Scientist: The target is a Bacteroidota protein containing a type I restriction modification DNA specificity domain: MESLIIGFYKSVQHTTKAGWHKVYLRDLLTVEKEQNTDEQYEVYSVSVSRGIVNQKAHLGRSFAAANTSKYNLVHFGDLVYTKSPTGQFPFGIVKQSRNSLPVAVSPLYGVYRPKNPSVGTLLHYFFLSPLRTNNYLAPLIQKGAKNTINIHTEHFLDNMVLLPKCEKEQRCIADCLLALDERLAVEKEYAALLKEQKAYLLQQMFV

The starting binder is a nanobody, numbered sequentially rather than by an antibody scheme: EVQLVESGGGVVQPGGSLRLSCVASRIDFPYHEFAWYRQTPGNQRDWLATIDPAGYTRYADSVKGRFTVSRDNAKNTVYLQMNSLRPEDTALYYCRDNLFEYWGQGTLVTVSS

Predicted starting complex, target first:
């Protein structure tokens, strides 16, 4: 699924009329320092596959009592950087929030507001690629003792990404990527429902 | 790939205590969020507790005050300390890595007189 989106992003680079240019992230994003001071907003997790999501199964139970006033607030469209290295993402991951309401995330995560929604969306899909993410983050790494990865919140912005020059093409590409991603999510859900239907029908058959 | 191995399950009398361990490998443990779940036969897995990378914890009401989640980053281990155990705590207990959404194999806890 992610491979199809990454392939689309790569292929679209060859079809724009105005072309692409390199832009510093500091010209596209602003560091957000807003905190969940009144503990108004629910705590969300970062998942490699699903982004910024609520991991609890159901919320019919009461709330966690933990103090979340120091958690960072993430608004719709904001980007979150976490230093959660994996085999594919040794220097961390970047995800956009698509939650319509603000959510709270760990104080260890960087939160960045894009100058407009299309830029935020393009950066989400730019950073979906392990290759692009690692190439972006690797020059920024300041290793601490015992190989601890450390990119300071402001320092995250100190590299360039490739972006369409024309804002109209930025919006068009961002909208296409969102539509493709939404279509793939619907197809995945439908396939899962069909798999459940098949399993149910097989249970009704006797040998 | 990520590996999570739970241990410490067993048989205990009501009112007793038990400590579960979850050892994680092939991840950079300090940056991951972990959760504990449990499952009884025929039911979905129920969330119990979560510990984030900063060490902040959250609990389901059913276990708040009785269960404590903790982590030891030097040992790549998440713990679940279970006190004042009840027969309804009998279940298969799972550790989950919320970043990768991977499950361990589970460890069985039986609370019976």
């Amino acid at each position: 699924m992610e491979s199809l989106i990454i392939g689309f992003y790569k292929s679209v680079q060859h079809t724009t009329k105005a072309g692409w240019h390199k832009v510093y992230l500091r010209d596209l994003l602003t560091v957000e320092k807003e905190q969940n001071t009144d503990e108004q907003y629910e705590v969300y997790s970062v998942s490699v596959s699903r982004g910024i999501v609520n991991q609890k199964a159901h919320l019919g139970r009461s709330f966690a009592a933990a103090n979340t006033s120091k958690y960072n607030l993430v608004h719709f469209g904001d980007l979150v950087y976490t230093k959660s290295p994996t085999g594919q993402f040794p220097f961390g991951i970047v995800k956009q929030s698509r939650n319509s309401l603000p959510v709270a995330v760990s104080p260890l995560y960087g939160v960045y507001r894009p100058k407009n929604p299309s830029v935020g969306t393009l950066l989400h899909y730019f950073f979906l690629s392990p290759l692009r993410t690692n190439n972006y983050l690797a020059p920024l790494i300041q290793k601490g003792a015992k190989n601890t990865i450390n990119i300071h919140t402001e320092h995250f912005l100190d590299n360039m990404v490739l972006l369409p020059k024309c804002e109209k093409e930025q919006r068009c590409i961002a909208d296409c990527l969102l539509a493709l991603d939404e279509r793939l999510a619907v197809e995945k859900e439908y396939a899962a429902l069909l798999k459940e239907q098949k399993a149910y029908l097989l249970q009704q058959m006797f040998v | 790939e990520v590996q999570l191995v739970e241990s410490g399950g067993g048989v205990v009398q009501p009112g007793g205590s038990l400590r579960l361990s979850c050892v994680a490998s092939r991840i950079d443990f300090p940056y991951h969020e972990f959760a504990w779940y449990r499952q009884t036969p025929g039911n979905q897995r129920d969330w119990l507790a979560t510990i984030d990378p900063a060490g902040y914890t959250r609990y389901a009401d059913s276990v708040k005050g009785r269960f404590t989640v903790s982590r030891d980053n030097a040992k790549n281990t998440v713990y679940l300390q279970m006190n004042s155990l009840r027969p309804e705590d009998t279940a298969l207990y799972y550790c989950r890595d919320n970043l990768f959404e991977y499950w361990g194999q589970g460890t069985l806890v039986t609370v019976s007189s």

Where does it sit?

Colleague: Mostly on target loops, including Val43 to Arg50, Gln55 and Lys56, Lys83 to Thr86, and Ser106 to Tyr109. All structures and outcomes here are computed from a model's assessment of the interface, not measured. Each candidate is compared with the template, the best design so far.

Scientist: What happens with tryptophan in place of the binder's Asp28 and histidine in place of Leu99?

Colleague: A large predicted loss. CDR1's Asp28 lies against target Pro85, while CDR3's Leu99 touches target Val46 and Val48 and pairs backbones with Val48. Polar histidine may suit those valines poorly, but the candidate has no reliable pose to show it.

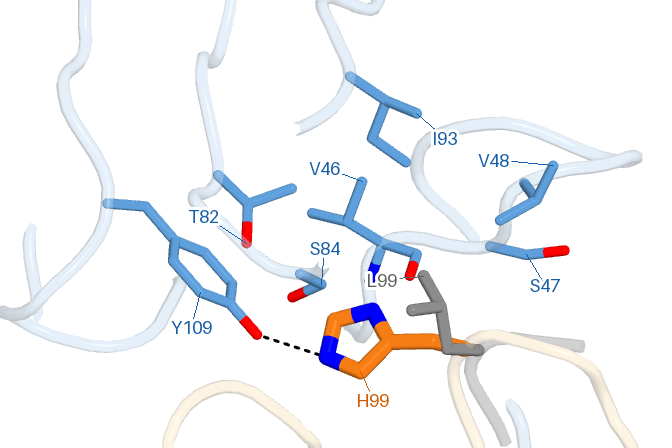
Histidine in place of Leu99 near target Val46 and Val48, with the old side chain gray, the new one orange and target residues blue. Throughout, dashed lines are the polar contacts of just the one model drawn; the text counts only contacts that most of the models share.

Scientist: How about phenylalanine in place of Tyr31 in CDR1, and leucine in place of both Tyr56 and Arg58 in CDR2?

Colleague: That is predicted to be beneficial, and becomes the template. Arg58 holds a positive charge near target Lys56; leucine rests against that lysine and keeps the contact with target Val43, plausibly relieving repulsion. Leu56 retains target Tyr71, trading Pro107 for Val43, Ala66 and Thr68. Phe31 keeps target Lys83 but loses tyrosine's hydrogen bonds, and binder Glu101 loses its bond to target Ser49. No single change can claim the gain.

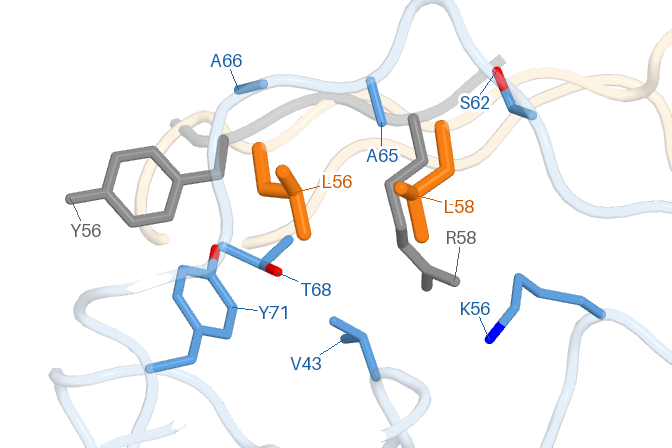
Leucine in place of Arg58 and Tyr56, with target Val43, Lys56, Ala66 and Tyr71.

Scientist: And serine in place of Thr57, lysine in place of Asn98 and tyrosine in place of Leu99?

Colleague: Far inferior by the score, with no dependable placement. Thr57 only grazes the target, but in CDR3, Asn98 bonds through its backbone to target Gln55 and Leu99 nestles against target Val48. Longer side chains might disturb that close fit.

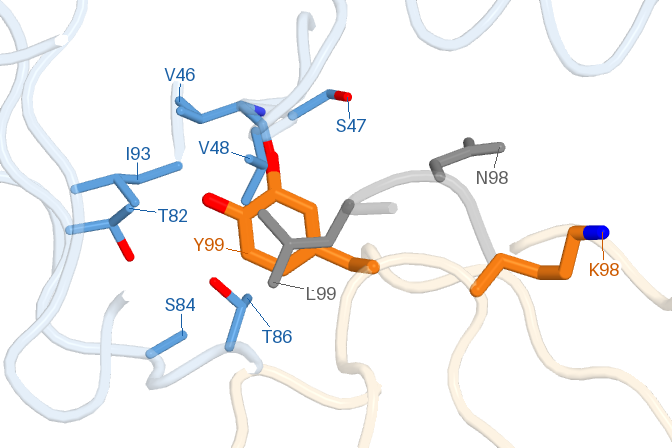
Tyrosine in place of Leu99 and lysine in place of Asn98, near target Val46, Val48 and Ser84.

Scientist: What about serine in place of Phe31, isoleucine in place of Leu58 and glycine in place of Arg96?

Colleague: The prediction is strongly deleterious, and the pose uncertain. Serine gives up the ring lying against target Lys83, and isoleucine branches differently beside target Val43. Glycine removes a positive charge near target Arg50, but also the side chain that bonds to target Gln55.

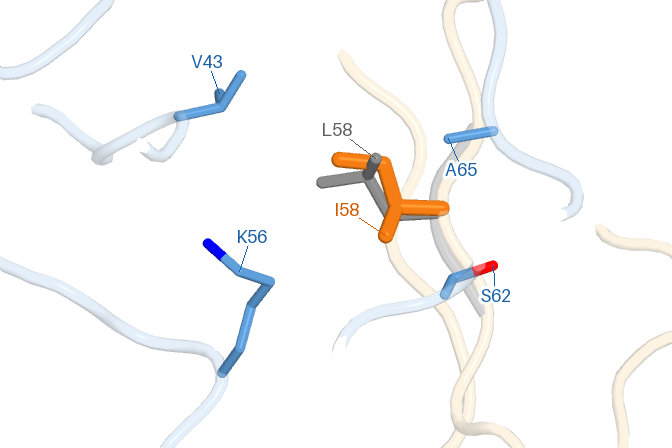
Isoleucine in place of Leu58, overlaid on the template's pose beside target Val43 and Lys56.

Scientist: Suppose we have isoleucine in place of Phe31, tyrosine in place of Phe100 and aspartate in place of Glu101?

Colleague: The predicted loss is large, with no settled pose. In CDR3, Phe100 touches target Val48 and Thr86, while Glu101 bonds to target Ser47 and forms a salt bridge with Arg50. These fairly conservative changes alter polarity and reach, and isoleucine removes the ring by target Lys83, but the cause is unresolved.

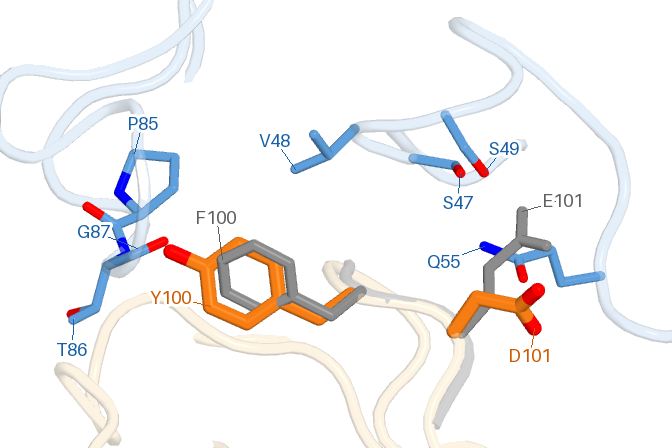
Aspartate in place of Glu101 and tyrosine in place of Phe100, overlaid on the template's pose near target Ser47, Val48 and Thr86.

Scientist: Proline in place of Phe31, histidine in place of Ala54 and alanine in place of Asn98?

Colleague: Markedly inferior by the score, and not reliably placed. CDR2's small Ala54 fits against target Pro107 and Leu108, where histidine may be crowded. Proline could reshape CDR1, and alanine offers less surface to target Gln55.

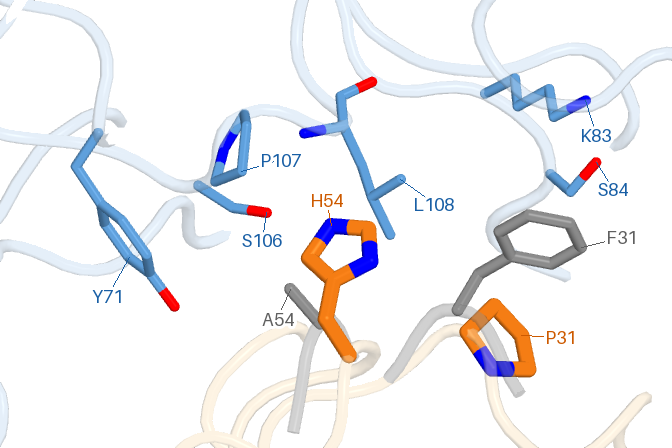
Histidine in place of Ala54 and proline in place of Phe31, superimposed on the template's pose near target Lys83, Pro107 and Leu108.

Scientist: How does phenylalanine in place of Leu56 fare, with leucine in place of Phe100 and valine in place of Glu101?

Colleague: It is predicted to be highly deleterious, leaving no trustworthy pose. The first two stay hydrophobic but change shape, beside target Tyr71 and Thr86 respectively. Valine can supply neither the salt bridge to target Arg50 nor a side-chain bond to Ser47, making it a plausible suspect.

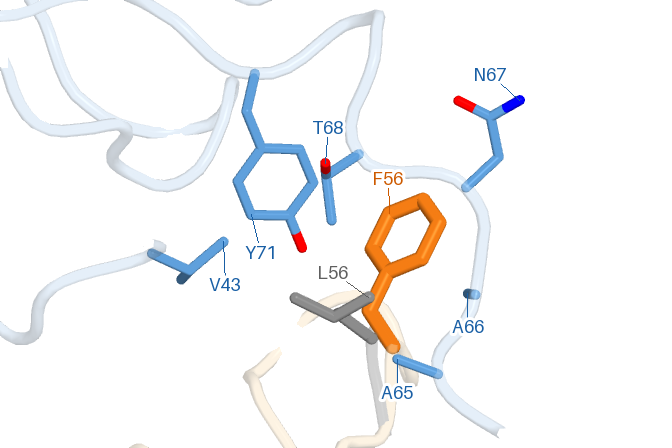
Phenylalanine in place of Leu56, overlaid on the template's pose near target Val43, Ala66 and Tyr71.

Scientist: Tyrosine in place of His32 in CDR1, and serine in place of Tyr59 in CDR2?

Colleague: A large predicted loss. Both original residues merely brush the target. Tyr32 gains packing and a hydrogen bond to target Thr86's backbone, Ser59 makes no consistent contact, and binder Glu101 stops packing against target Arg50. Those differences hardly explain so steep a fall.

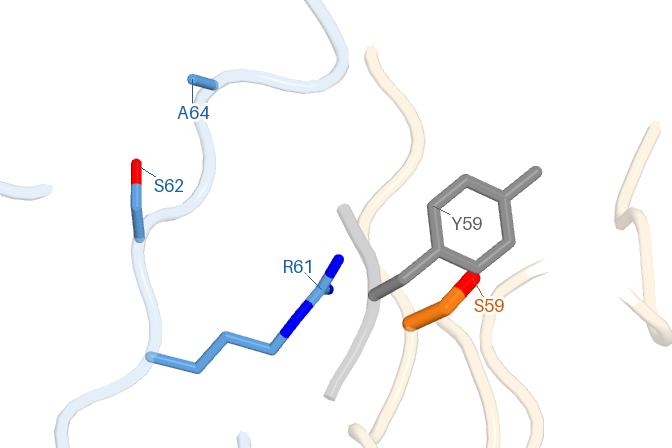
Serine in place of Tyr59, near target Arg61, Ser62 and Ala64.

Scientist: What of leucine in place of Ile27, asparagine in place of Pro53 and serine in place of Asn98?

Colleague: That candidate is far inferior by the score, and its position is unclear. In the template, CDR1's Ile27 skims target Thr86 and CDR2's Pro53 skims target Leu108 and Tyr109. Shortening Asn98 could weaken packing on target Gln55, though altered loop shapes might matter as much.

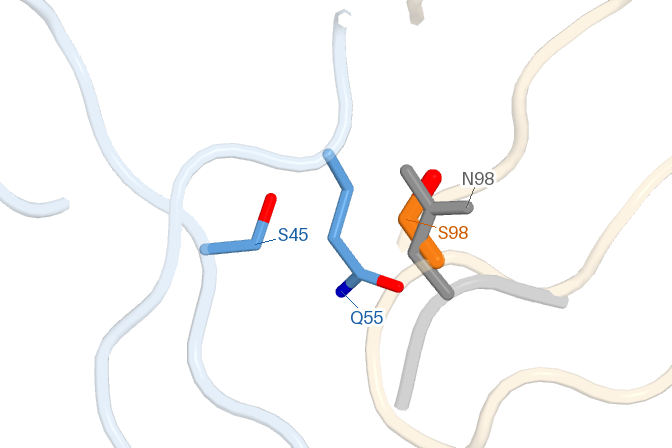
Serine in place of Asn98, superimposed on the template's pose beside target Ser45 and Gln55.

Scientist: Consider histidine in place of Arg26, and tyrosine in place of both Glu33 and Glu101.

Colleague: The predicted effect is severely deleterious, with no convincing pose. Arg26 hardly reaches the target, but CDR1's Glu33 bonds to target Ser45, and Glu101 engages target Ser47 and Arg50. Bulky neutral rings are probably poor substitutes for carboxylates among these polar partners.

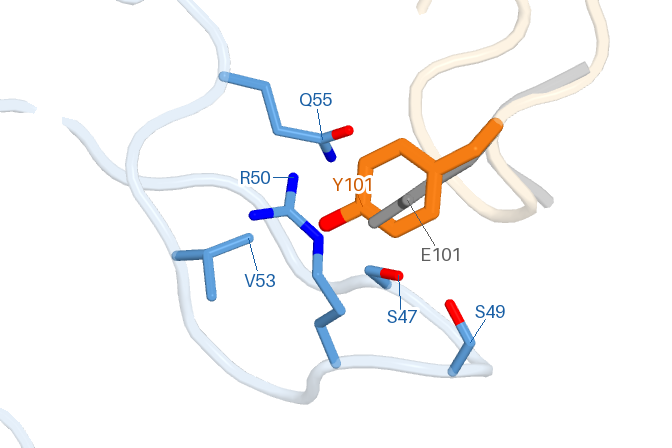
Tyrosine in place of Glu101, overlaid on the template's pose near target Ser47, Ser49 and Arg50.

Scientist: And tryptophan in place of Phe31 with phenylalanine in place of Leu99?

Colleague: The predicted loss is substantial. Trp31 keeps target Lys83 and adds Leu108. Phe99 preserves backbone pairing with target Val48 and reaches Ser84 and Ile93. Binder Glu101 regains target Ser49, while binder Ala54 loses target Leu108. The contacts don't account for the result; touching more residues need not mean fitting better.

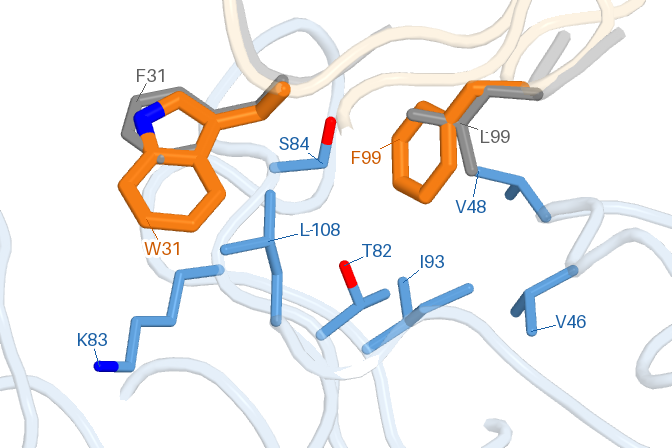
Phenylalanine in place of Leu99 and tryptophan in place of Phe31, with target Val48, Lys83, Ile93 and Leu108.

Scientist: What about lysine in place of Pro53 and leucine in place of Phe100?

Colleague: A predicted gain, so this becomes the template. Where proline makes only glancing contact, lysine lies along target Leu108 and Ile149 and hydrogen-bonds to Thr82 and the backbones of Lys83 and Ile149. A long chain tipped with a hydrogen-bond donor seems suited to that recess. Leu100 keeps target Thr86 but lets go of Val48. Binder Phe31 adds a backbone bond to target Ser84 and packing on Ile149, and framework Asp46 bonds to target His58. Lysine looks the likelier contributor, though it is never tried alone.

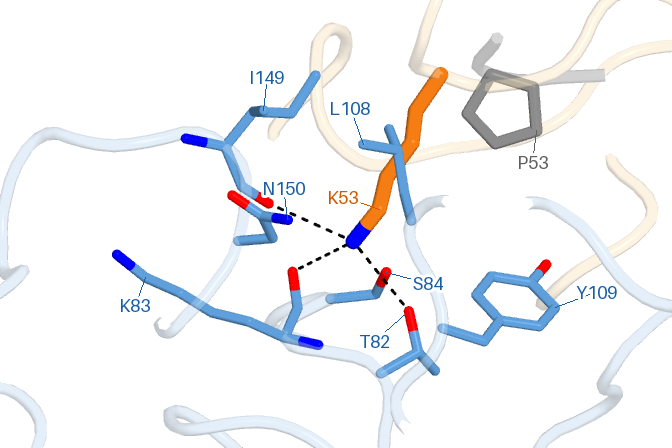
Lysine in place of Pro53, with target Thr82, Lys83, Leu108 and Ile149.

Scientist: Then glutamate in place of Lys53, tyrosine in place of Leu56 and aspartate in place of Glu101?

Colleague: Much inferior by the score. The pose shifts, and Glu53 bonds to target Tyr109 instead of lysine's partners; a carboxylate cannot donate to backbone carbonyls, which may explain this. Tyr56 keeps target Tyr71 but loses Pro107. Asp101 retains the salt bridge to target Arg50, with less packing. Binder Phe31, Asp46 and Asp52 also lose contacts with target Ile149, His58 and Ser106, respectively.

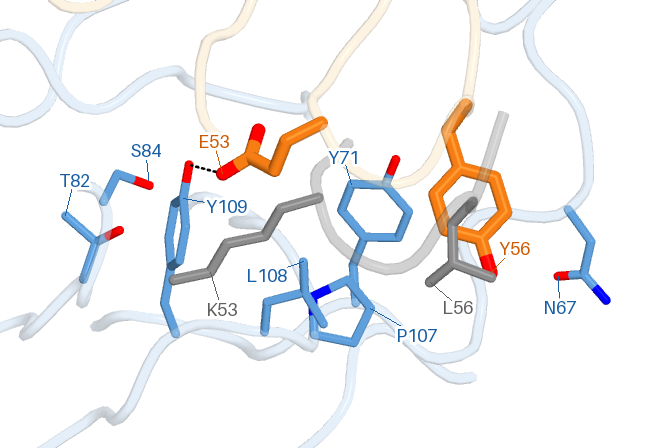
Glutamate in place of Lys53 and tyrosine in place of Leu56, with target Tyr71, Thr82, Pro107 and Tyr109.

Scientist: Asparagine in place of both His32 and Leu100, with alanine in place of Leu58?

Colleague: That is predicted to be strongly deleterious, and no firm pose emerges. His32 is peripheral, but the leucines cover target Val43, Lys56 and Thr86. Shrinking one and making the other polar probably sacrifices useful packing.

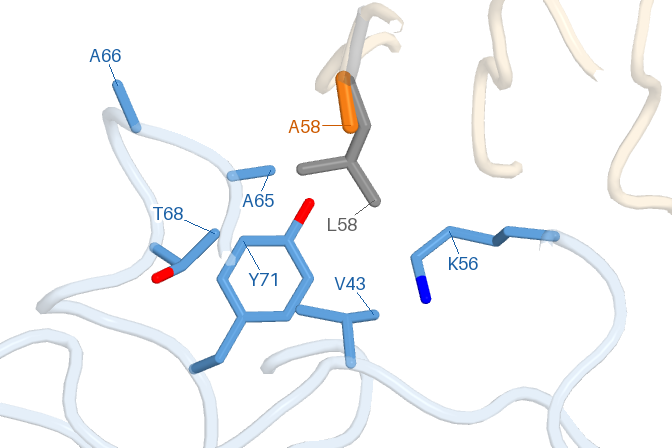
Alanine in place of Leu58, overlaid on the template's pose near target Val43 and Lys56.

Scientist: How about aspartate in place of Phe31 and isoleucine in place of Thr50 in CDR2?

Colleague: A heavy predicted loss, without a credible pose. Thr50 just grazes target Lys56, whereas Phe31 now lies against target Lys83 to Pro85, Thr148 and Ile149. Even with a lysine nearby, a small charged group seems unlikely to replace that broad ring contact.

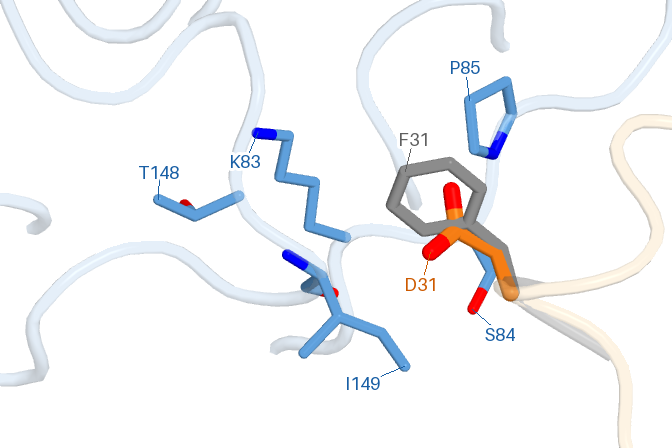
Aspartate in place of Phe31, superimposed on the template's pose among target Lys83, Pro85 and Ile149.

Scientist: And aspartate in place of Thr50, glutamine in place of Leu100 and tyrosine in place of Glu101?

Colleague: Far inferior by the score, with the placement unresolved. Aspartate might complement target Lys56, but glutamine puts a polar group against target Thr86, and tyrosine removes the charge that pairs with target Arg50.

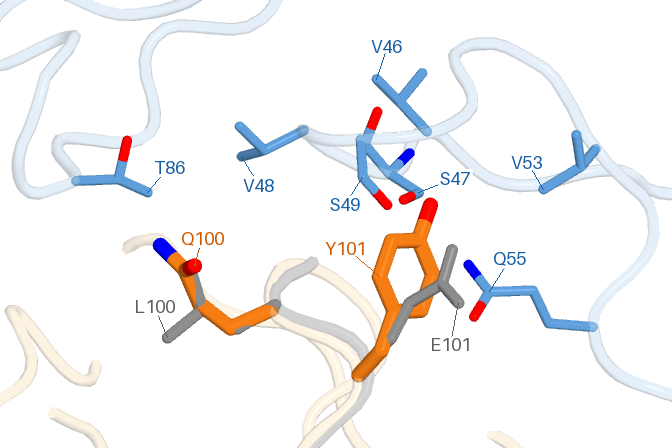
Tyrosine in place of Glu101 and glutamine in place of Leu100, overlaid on the template's pose near target Ser47, Val48 and Thr86.

Scientist: Which design comes out best overall?

Colleague: The one carrying Phe31, Lys53, Leu56, Leu58 and Leu100. It is far superior to the start by the score, with a confidently predicted interface: EVQLVESGGGVVQPGGSLRLSCVASRIDFPFHEFAWYRQTPGNQRDWLATIDKAGLTLYADSVKGRFTVSRDNAKNTVYLQMNSLRPEDTALYYCRDNLLEYWGQGTLVTVSS

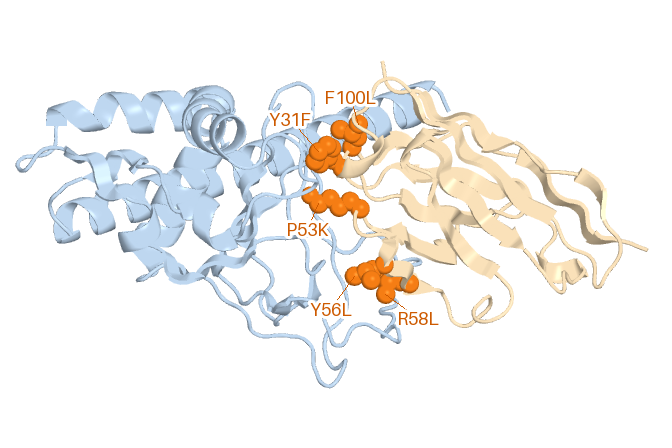
The final complex, with the target pale blue, the binder pale orange and side chains differing from the start as orange spheres.

Scientist: So what does this target want from a binder?

Colleague: The predictions favor phenylalanine at binder position 31, against target Pro85 and Ile149, and lysine at 53, donating hydrogen bonds around target Thr82 and Lys83. They favor leucines at 56 and 58, covering target Tyr71, Val43 and Lys56. In CDR3, they favor keeping Asn98 against target Gln55, Leu99 paired with target Val48, a hydrophobic residue at 100 beside target Thr86, and Glu101 bridging to target Arg50.

They lean against positive charge at binder position 58, acids at 31 or 53, larger rings at 31 or 99, and losing the glutamate at 101. Because the changes always come in groups, these preferences are inferences about each position, and real binding remains unknown.